The target is an NlpC/P60 family protein from Geodermatophilaceae, possibly a single domain of it.

Target sequence: MALTPLPALAAPAAAPVAVQSAAVVAPTAAAQVAVDTALAQLGKPYVWGAAGPNGFDCSGLTQYAYGAAGIGLPHSSRMQAGVGALVAHGDLQPGDLVFFYSPISHVGIYIGNGQMVHAPTSGDVVKVTDIGYMPFSGARRLA

Starting minibinder sequence: QSVKDYSDEELRKLGEEYERIMEEDEKKGYPTSEKEQIYPVIQHELIKRGYYFDEKTRKWVKKQ

All structures and changes in binding described here are predictions from calculation, and none has been measured.

Problem. The binder's Q1, at the tip of the chain, has no lasting contact with the target. What does Q1I do?

Solution. Predicted affinity is about the same, and the starting sequence remains the working design. The isoleucine only grazes the target's L6, probably too lightly to matter.

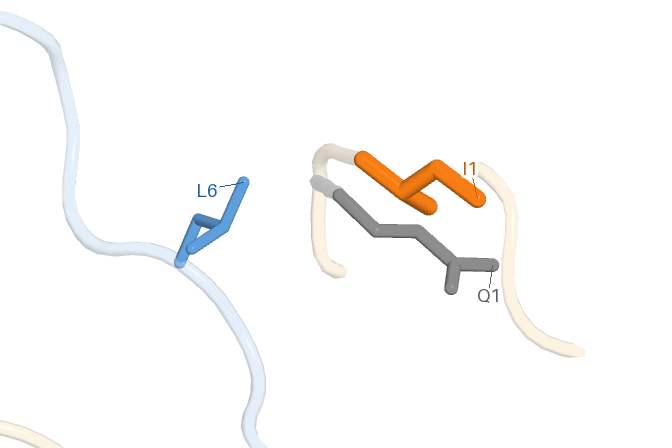
Q1I near the target's L6, with the old side chain in gray (laid onto the new pose), the new one in orange and the target in blue. Here and below, any dashes link polar atoms that lie close in one sampled model; the text counts only contacts that most of the models share.

Problem. In the binder's second helix, Q37 rests against the target's S122 and hydrogen-bonds through its backbone to T121. How does Q37D fare?

Solution. It is favored by the calculation and joins the working design. The aspartate keeps the backbone bond, adds hydrogen bonds to the target's T121 and S122, and packs against Y46 and W48. A short hydrogen-bond acceptor seems well suited to this mix of hydroxyls and aromatic rings.

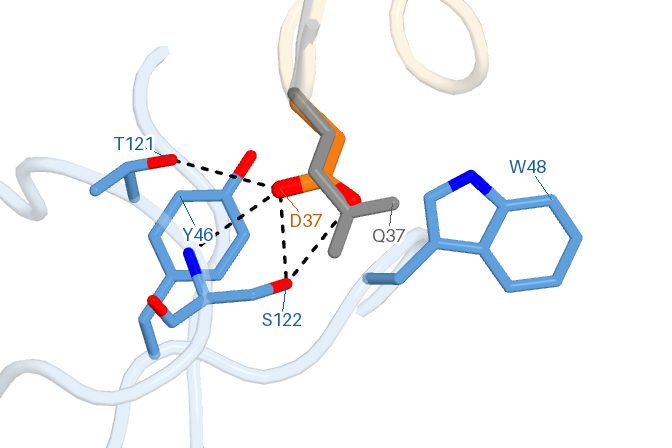
Q37D with the target's Y46, W48, T121 and S122.

Problem. The binder's E36 hydrogen-bonds to the target's S59 and S77, while D37 holds the contacts just described. What follows from E36Q together with D37Y?

Solution. The pair is predicted to weaken binding and is dropped. The binder cannot be placed with confidence, so new contacts are unknown. The lost charges or the bulk of tyrosine could be responsible, but the substitutions cannot be judged separately.

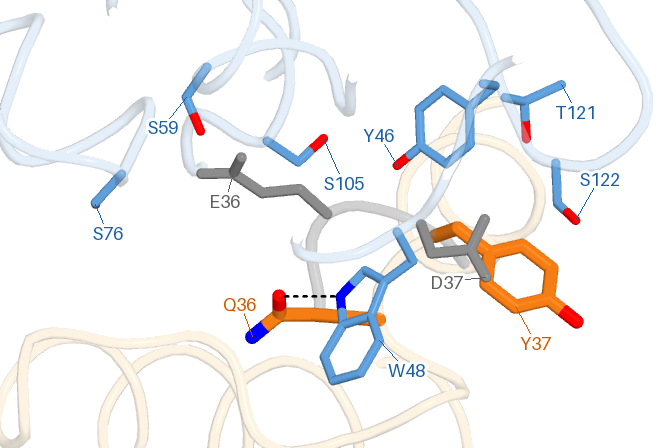
E36Q and D37Y amid target residues including Y46, W48, S59 and T121.

Problem. E34, in the binder's second helix, packs on the target's W48 and hydrogen-bonds to it through the backbone. Does E34F make a difference?

Solution. Predicted affinity hardly moves, and E34 stays. Phenylalanine also packs on the tryptophan, but the hydrogen bond is absent, so one interaction may simply offset another.

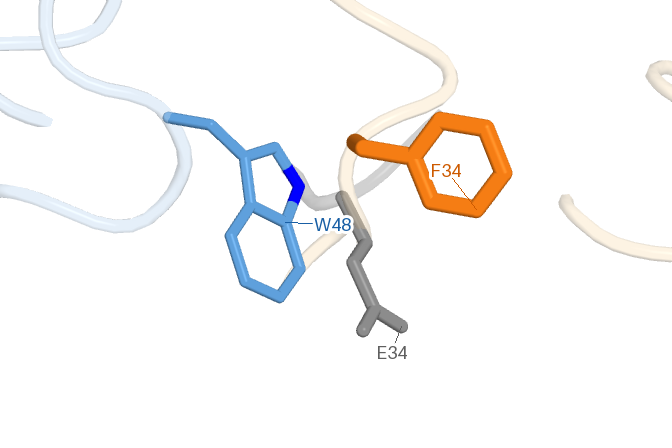
E34F beside the target's W48.

Problem. The binder's P40 lies within the second helix, against the target's Y101 and S105. What happens with P40A?

Solution. The result is a predicted loss, and P40 is retained. No reliable binding arrangement emerges. Alanine usually suits a helix better than proline does, but it may be too small to maintain contact here.

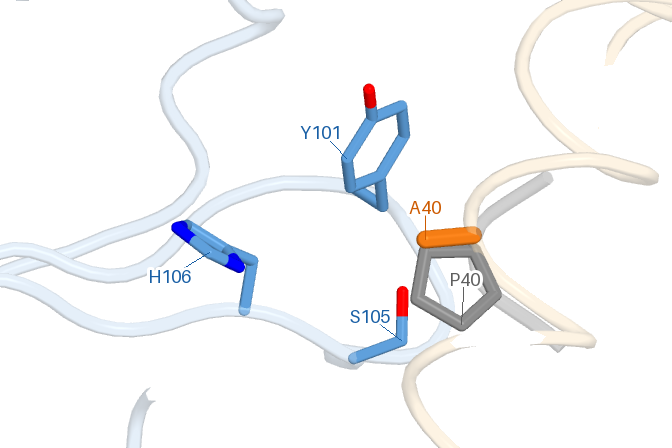
P40A with the target's Y101, S105 and H106.

Problem. F53, on the binder's first strand, packs against the target's P103. What is the effect of F53S?

Solution. It is disfavored by the calculation and set aside. Serine only brushes the target's S102 and P103, although the binder's R58 now reaches both. Aromatic rings stack well on proline, and a small polar side chain probably cannot replace that surface.

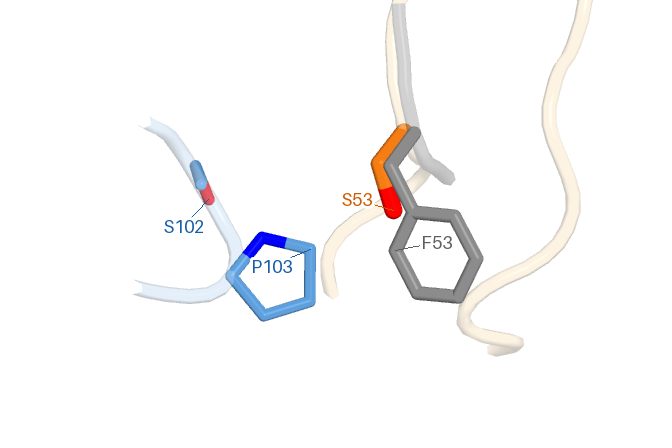
F53S next to the target's S102 and P103.

Problem. K48, late in the binder's second helix, makes no persistent contact with the target. Does K48I matter?

Solution. The substitution is predicted to be tolerated, without benefit, and is not kept. Isoleucine also stays clear of the target, so its hydrophobic surface has no partner there.

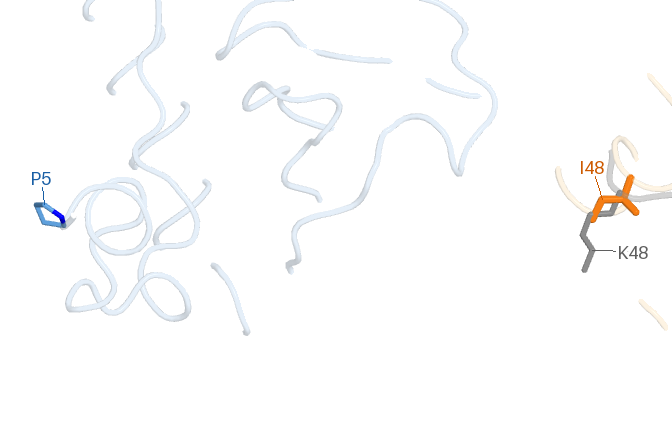
K48I, shown with the target's P5.

Problem. Consider again the binder's P40, which packs on the target's Y101 and S105. What about P40Q?

Solution. Predicted affinity is higher, and Q40 enters the working design. Glutamine packs on the target's S105 and hydrogen-bonds to its backbone and to H106. The binder shifts, its E26 forming a salt bridge with the target's R78 while its D37 gives up bonds to T121 and S122. Since alanine did poorly, the gain likely comes from glutamine's reach and amide group more than from removing proline.

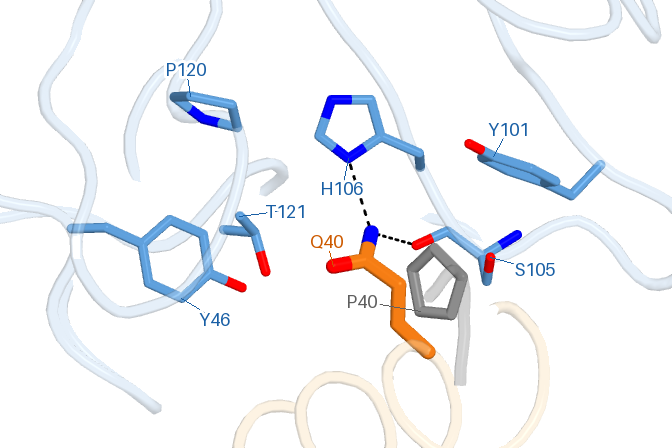
P40Q among target residues including Y101, S105 and H106.

Problem. T32, in the loop before the binder's second helix, lightly touches the target's H75 and S76. How does T32D turn out?

Solution. This is a predicted gain, and it is carried forward. The aspartate has no steady target contact, so its own interactions do not explain the result. The binder's neighboring P31 now packs on the target's S76 and M79, though some contacts elsewhere are lost. Aspartate often caps the start of a helix and may help position this loop.

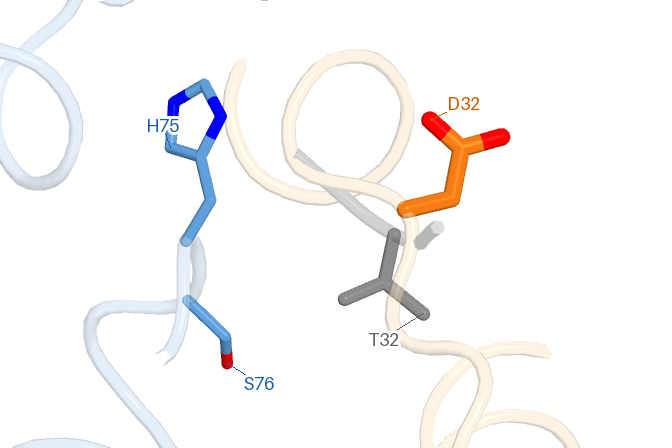
T32D near the target's H75 and S76.

Problem. In the binder's first helix, E19 forms a salt bridge with the target's R78 and packs on P103. What comes of E19V?

Solution. The calculation shows no clear preference, so E19 remains. Valine scarcely reaches the target's P103, but the binder's E23, a helical turn away, now pairs with R78. That replacement may explain why the original bridge is dispensable.

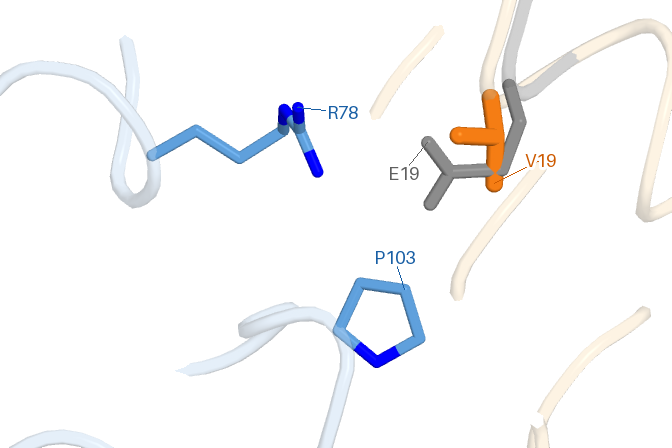
E19V with the target's R78 and P103.

Problem. The binder's D37 now hydrogen-bonds to the target's Y46 and the backbone of G49, and packs on W48 and the like-charged D57. What does D37G do?

Solution. Predicted affinity is far lower, and D37 stays. Glycine makes no stable contact with the target and may also loosen the helix. The aspartate's bonds and packing apparently outweigh any repulsion from the target's D57.

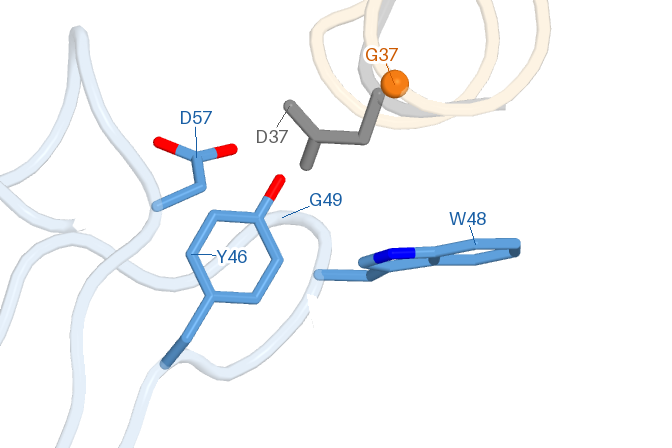
D37G with the target's Y46, W48, G49 and D57.

Problem. The binder's E36 hydrogen-bonds to the target's S76 and S77. Its Q43 packs on Y101 and bonds to S105 and the P103 backbone. How do E36D and Q43R fare together?

Solution. They are predicted to be very damaging and are discarded. The model settles on no dependable arrangement. Aspartate may fall short of the serines, or arginine may be too long for its site, and this trial cannot tell which.

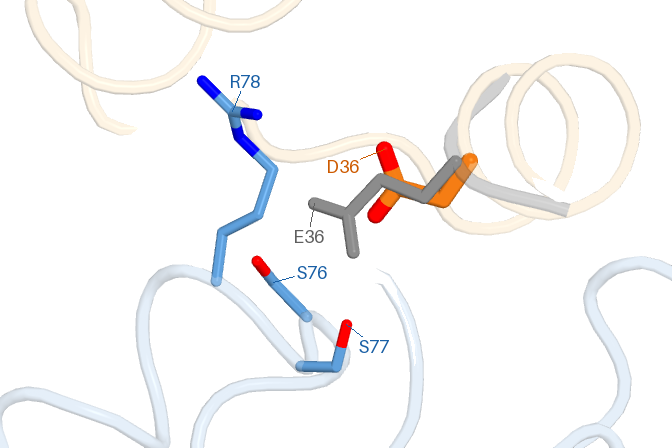
E36D, with the variant laid onto the earlier design's pose, beside the target's S76, S77 and R78.

Problem. G15, in the binder's first helix, has no regular target contact, and E34 packs on the target's W48. What results from G15A with E34F?

Solution. The combination is predicted to strengthen binding, and both join the working design. A15 stays off the target, and F34 packs on W48. The binder's Y39, F53 and E55 gain contacts at the target's S102 and P103, while its E19 loses hold of R78 and P103. Alanine may steady the helix, but E34F was neutral only in an earlier design and G15A is untested alone, so neither can take the credit.

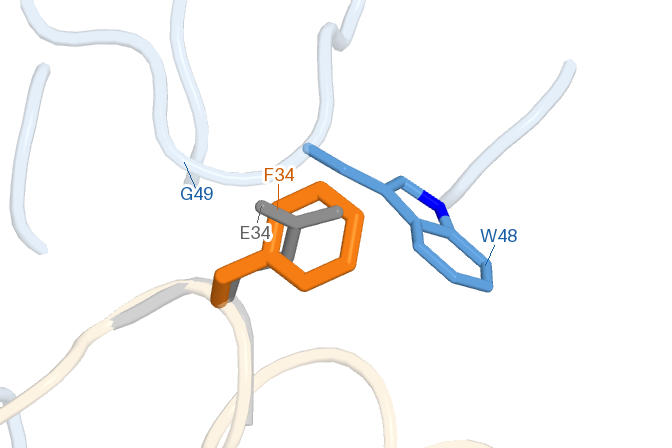
E34F with the target's W48 and G49.

Problem. The binder's E26, in the first helix, packs on the target's R78 and M79 and forms a salt bridge with R78. Its F53 lies against S102 and P103. What do E26I and F53L bring?

Solution. A large predicted loss follows, and neither is kept. The binder's placement becomes uncertain. Losing the charge pair, the aromatic ring or both could account for this.

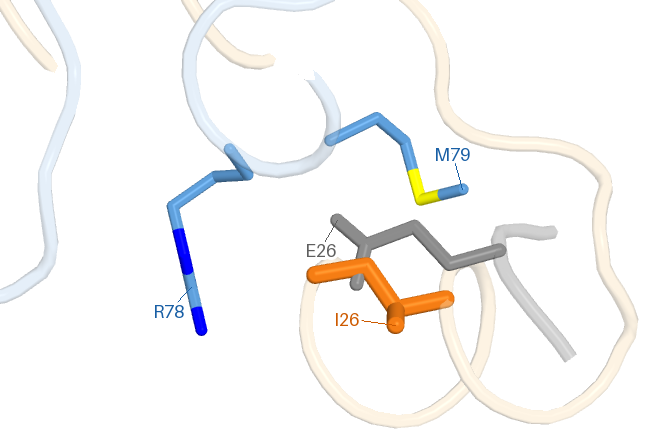
E26I beside the target's R78 and M79.

Problem. The binder's E26 pairs with the target's R78, and its Q43 hydrogen-bonds to S105 and the backbone of S102 and P103. What happens with E26D and Q43Y?

Solution. The pair is strongly disfavored by the calculation and is dropped. D26 keeps the salt bridge and adds a bond to the target's S76. Y43 packs on Y101, S102 and P135 but makes none of glutamine's hydrogen bonds. The binder shifts, and its S33 loses bonds to the target's S59 and H75. Tyrosine is a plausible cause, though the shorter acid could also pull the binder out of place.

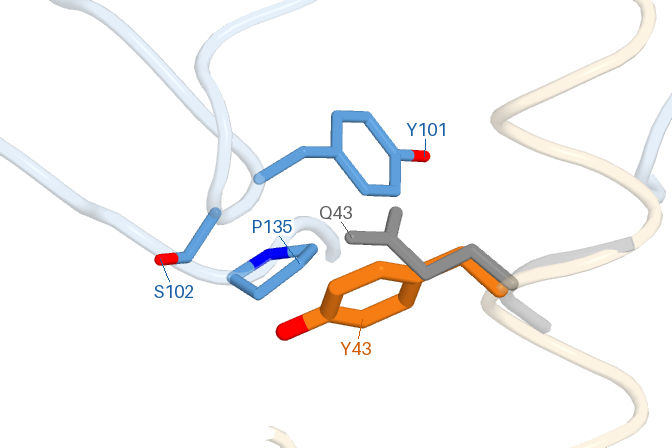
Q43Y, with the old binder laid onto the new pose, near the target's Y101, S102 and P135.

Problem. M22, in the binder's first helix, lies against the target's R78. What is the outcome of M22W?

Solution. It is predicted to weaken binding greatly, so M22 is retained. Tryptophan spreads over the target's S76, R78 and M79, but the binder moves and its E26 loses both its packing and its salt bridge. The large ring seems to crowd out a more useful neighbor.

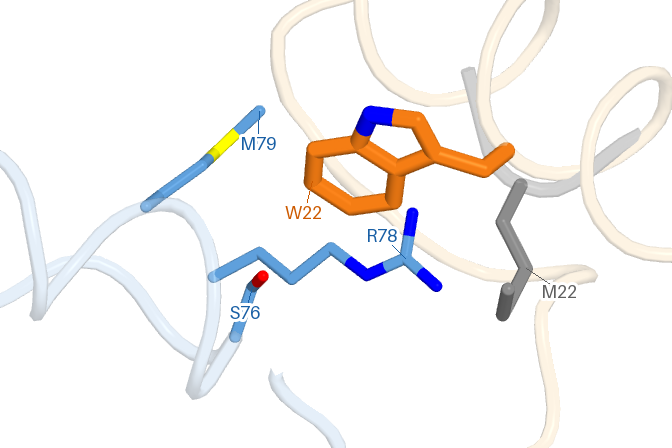
M22W, with the old binder laid onto the new pose, against the target's S76, R78 and M79.

Problem. S33, at the start of the binder's second helix, hydrogen-bonds to the target's D57, S59 and H75. How does S33L fare?

Solution. Predicted affinity is much lower, and S33 stays. Leucine packs on the target's G49 and H75, the hydrogen bonds vanish, and the binder shifts. This polar site probably needs a small hydroxyl side chain and has little room for more.

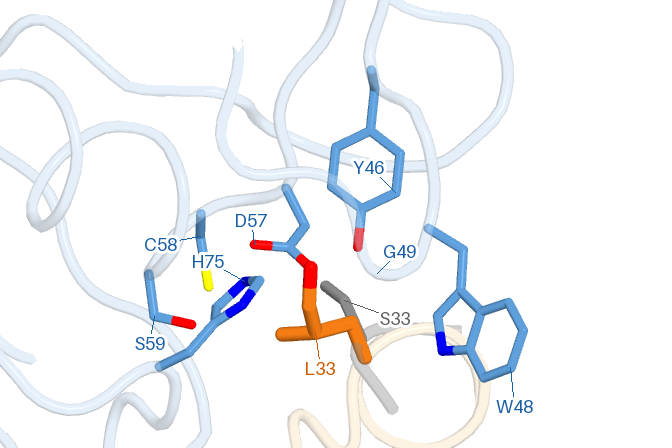
S33L, with the old binder laid onto the new pose, among target residues including G49, D57, S59 and H75.

Problem. I38, in the binder's second helix, packs on the target's W48. What does I38H change?

Solution. Predicted binding is essentially unchanged, and I38 remains. Histidine packs on the same tryptophan, suggesting that either side chain supplies enough surface.

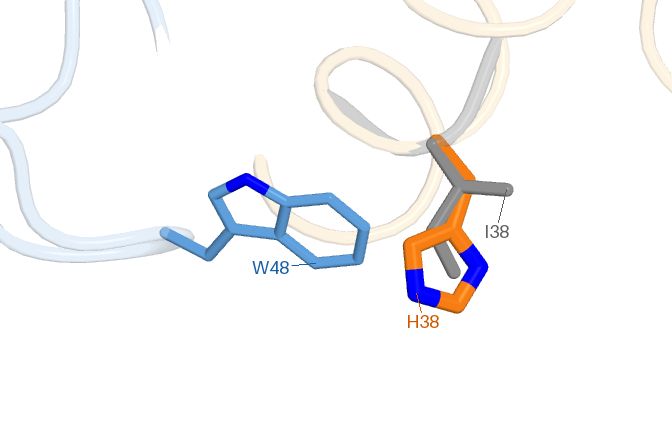
I38H beside the target's W48.

The best design overall carries G15A, T32D, E34F, Q37D and P40Q. It has a confidently modelled interface and is predicted to bind far better than the starting design.

Final sequence: QSVKDYSDEELRKLAEEYERIMEEDEKKGYPDSFKEDIYQVIQHELIKRGYYFDEKTRKWVKKQ

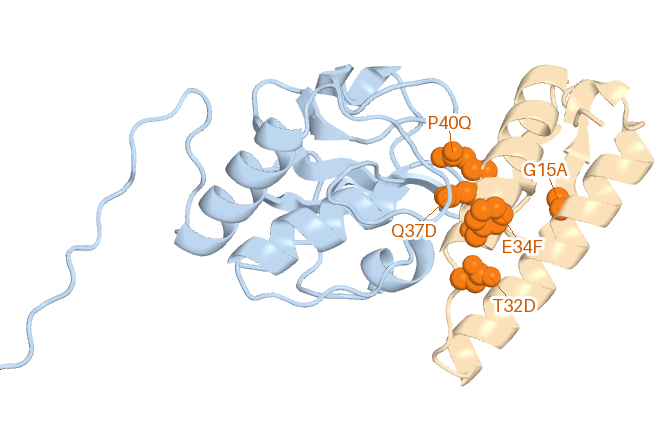
The final complex, with the target in pale blue, the binder in pale orange and the side chains that differ from the start as orange spheres.

The predictions favor a binder whose second helix presents well-fitted polar side chains: serine at 33 for the target's D57, S59 and H75, aspartate at 37 for Y46 and G49, and glutamine at 40 for S105 and H106. The binder's E36, facing the target's S76 and S77, and its Q43, facing Y101 through S105, also look worth keeping, though they were changed only in paired substitutions.

Around this core, the calculation favors the binder's F53 on the target's P103, and its slender M22 on R78, leaving room for the salt bridge from E26. The target's W48 accepts varied packing partners at binder positions 34 and 38. Aspartate at 32 is favored, as is alanine at 15 in combination with F34, although neither D32 nor A15 holds the target directly.

The predictions argue against bulk at binder positions 22 and 33, and against cutting 37, 40 or 53 down to very small residues. Hydrophobic side chains at the outlying positions 1 and 48 bring no predicted gain.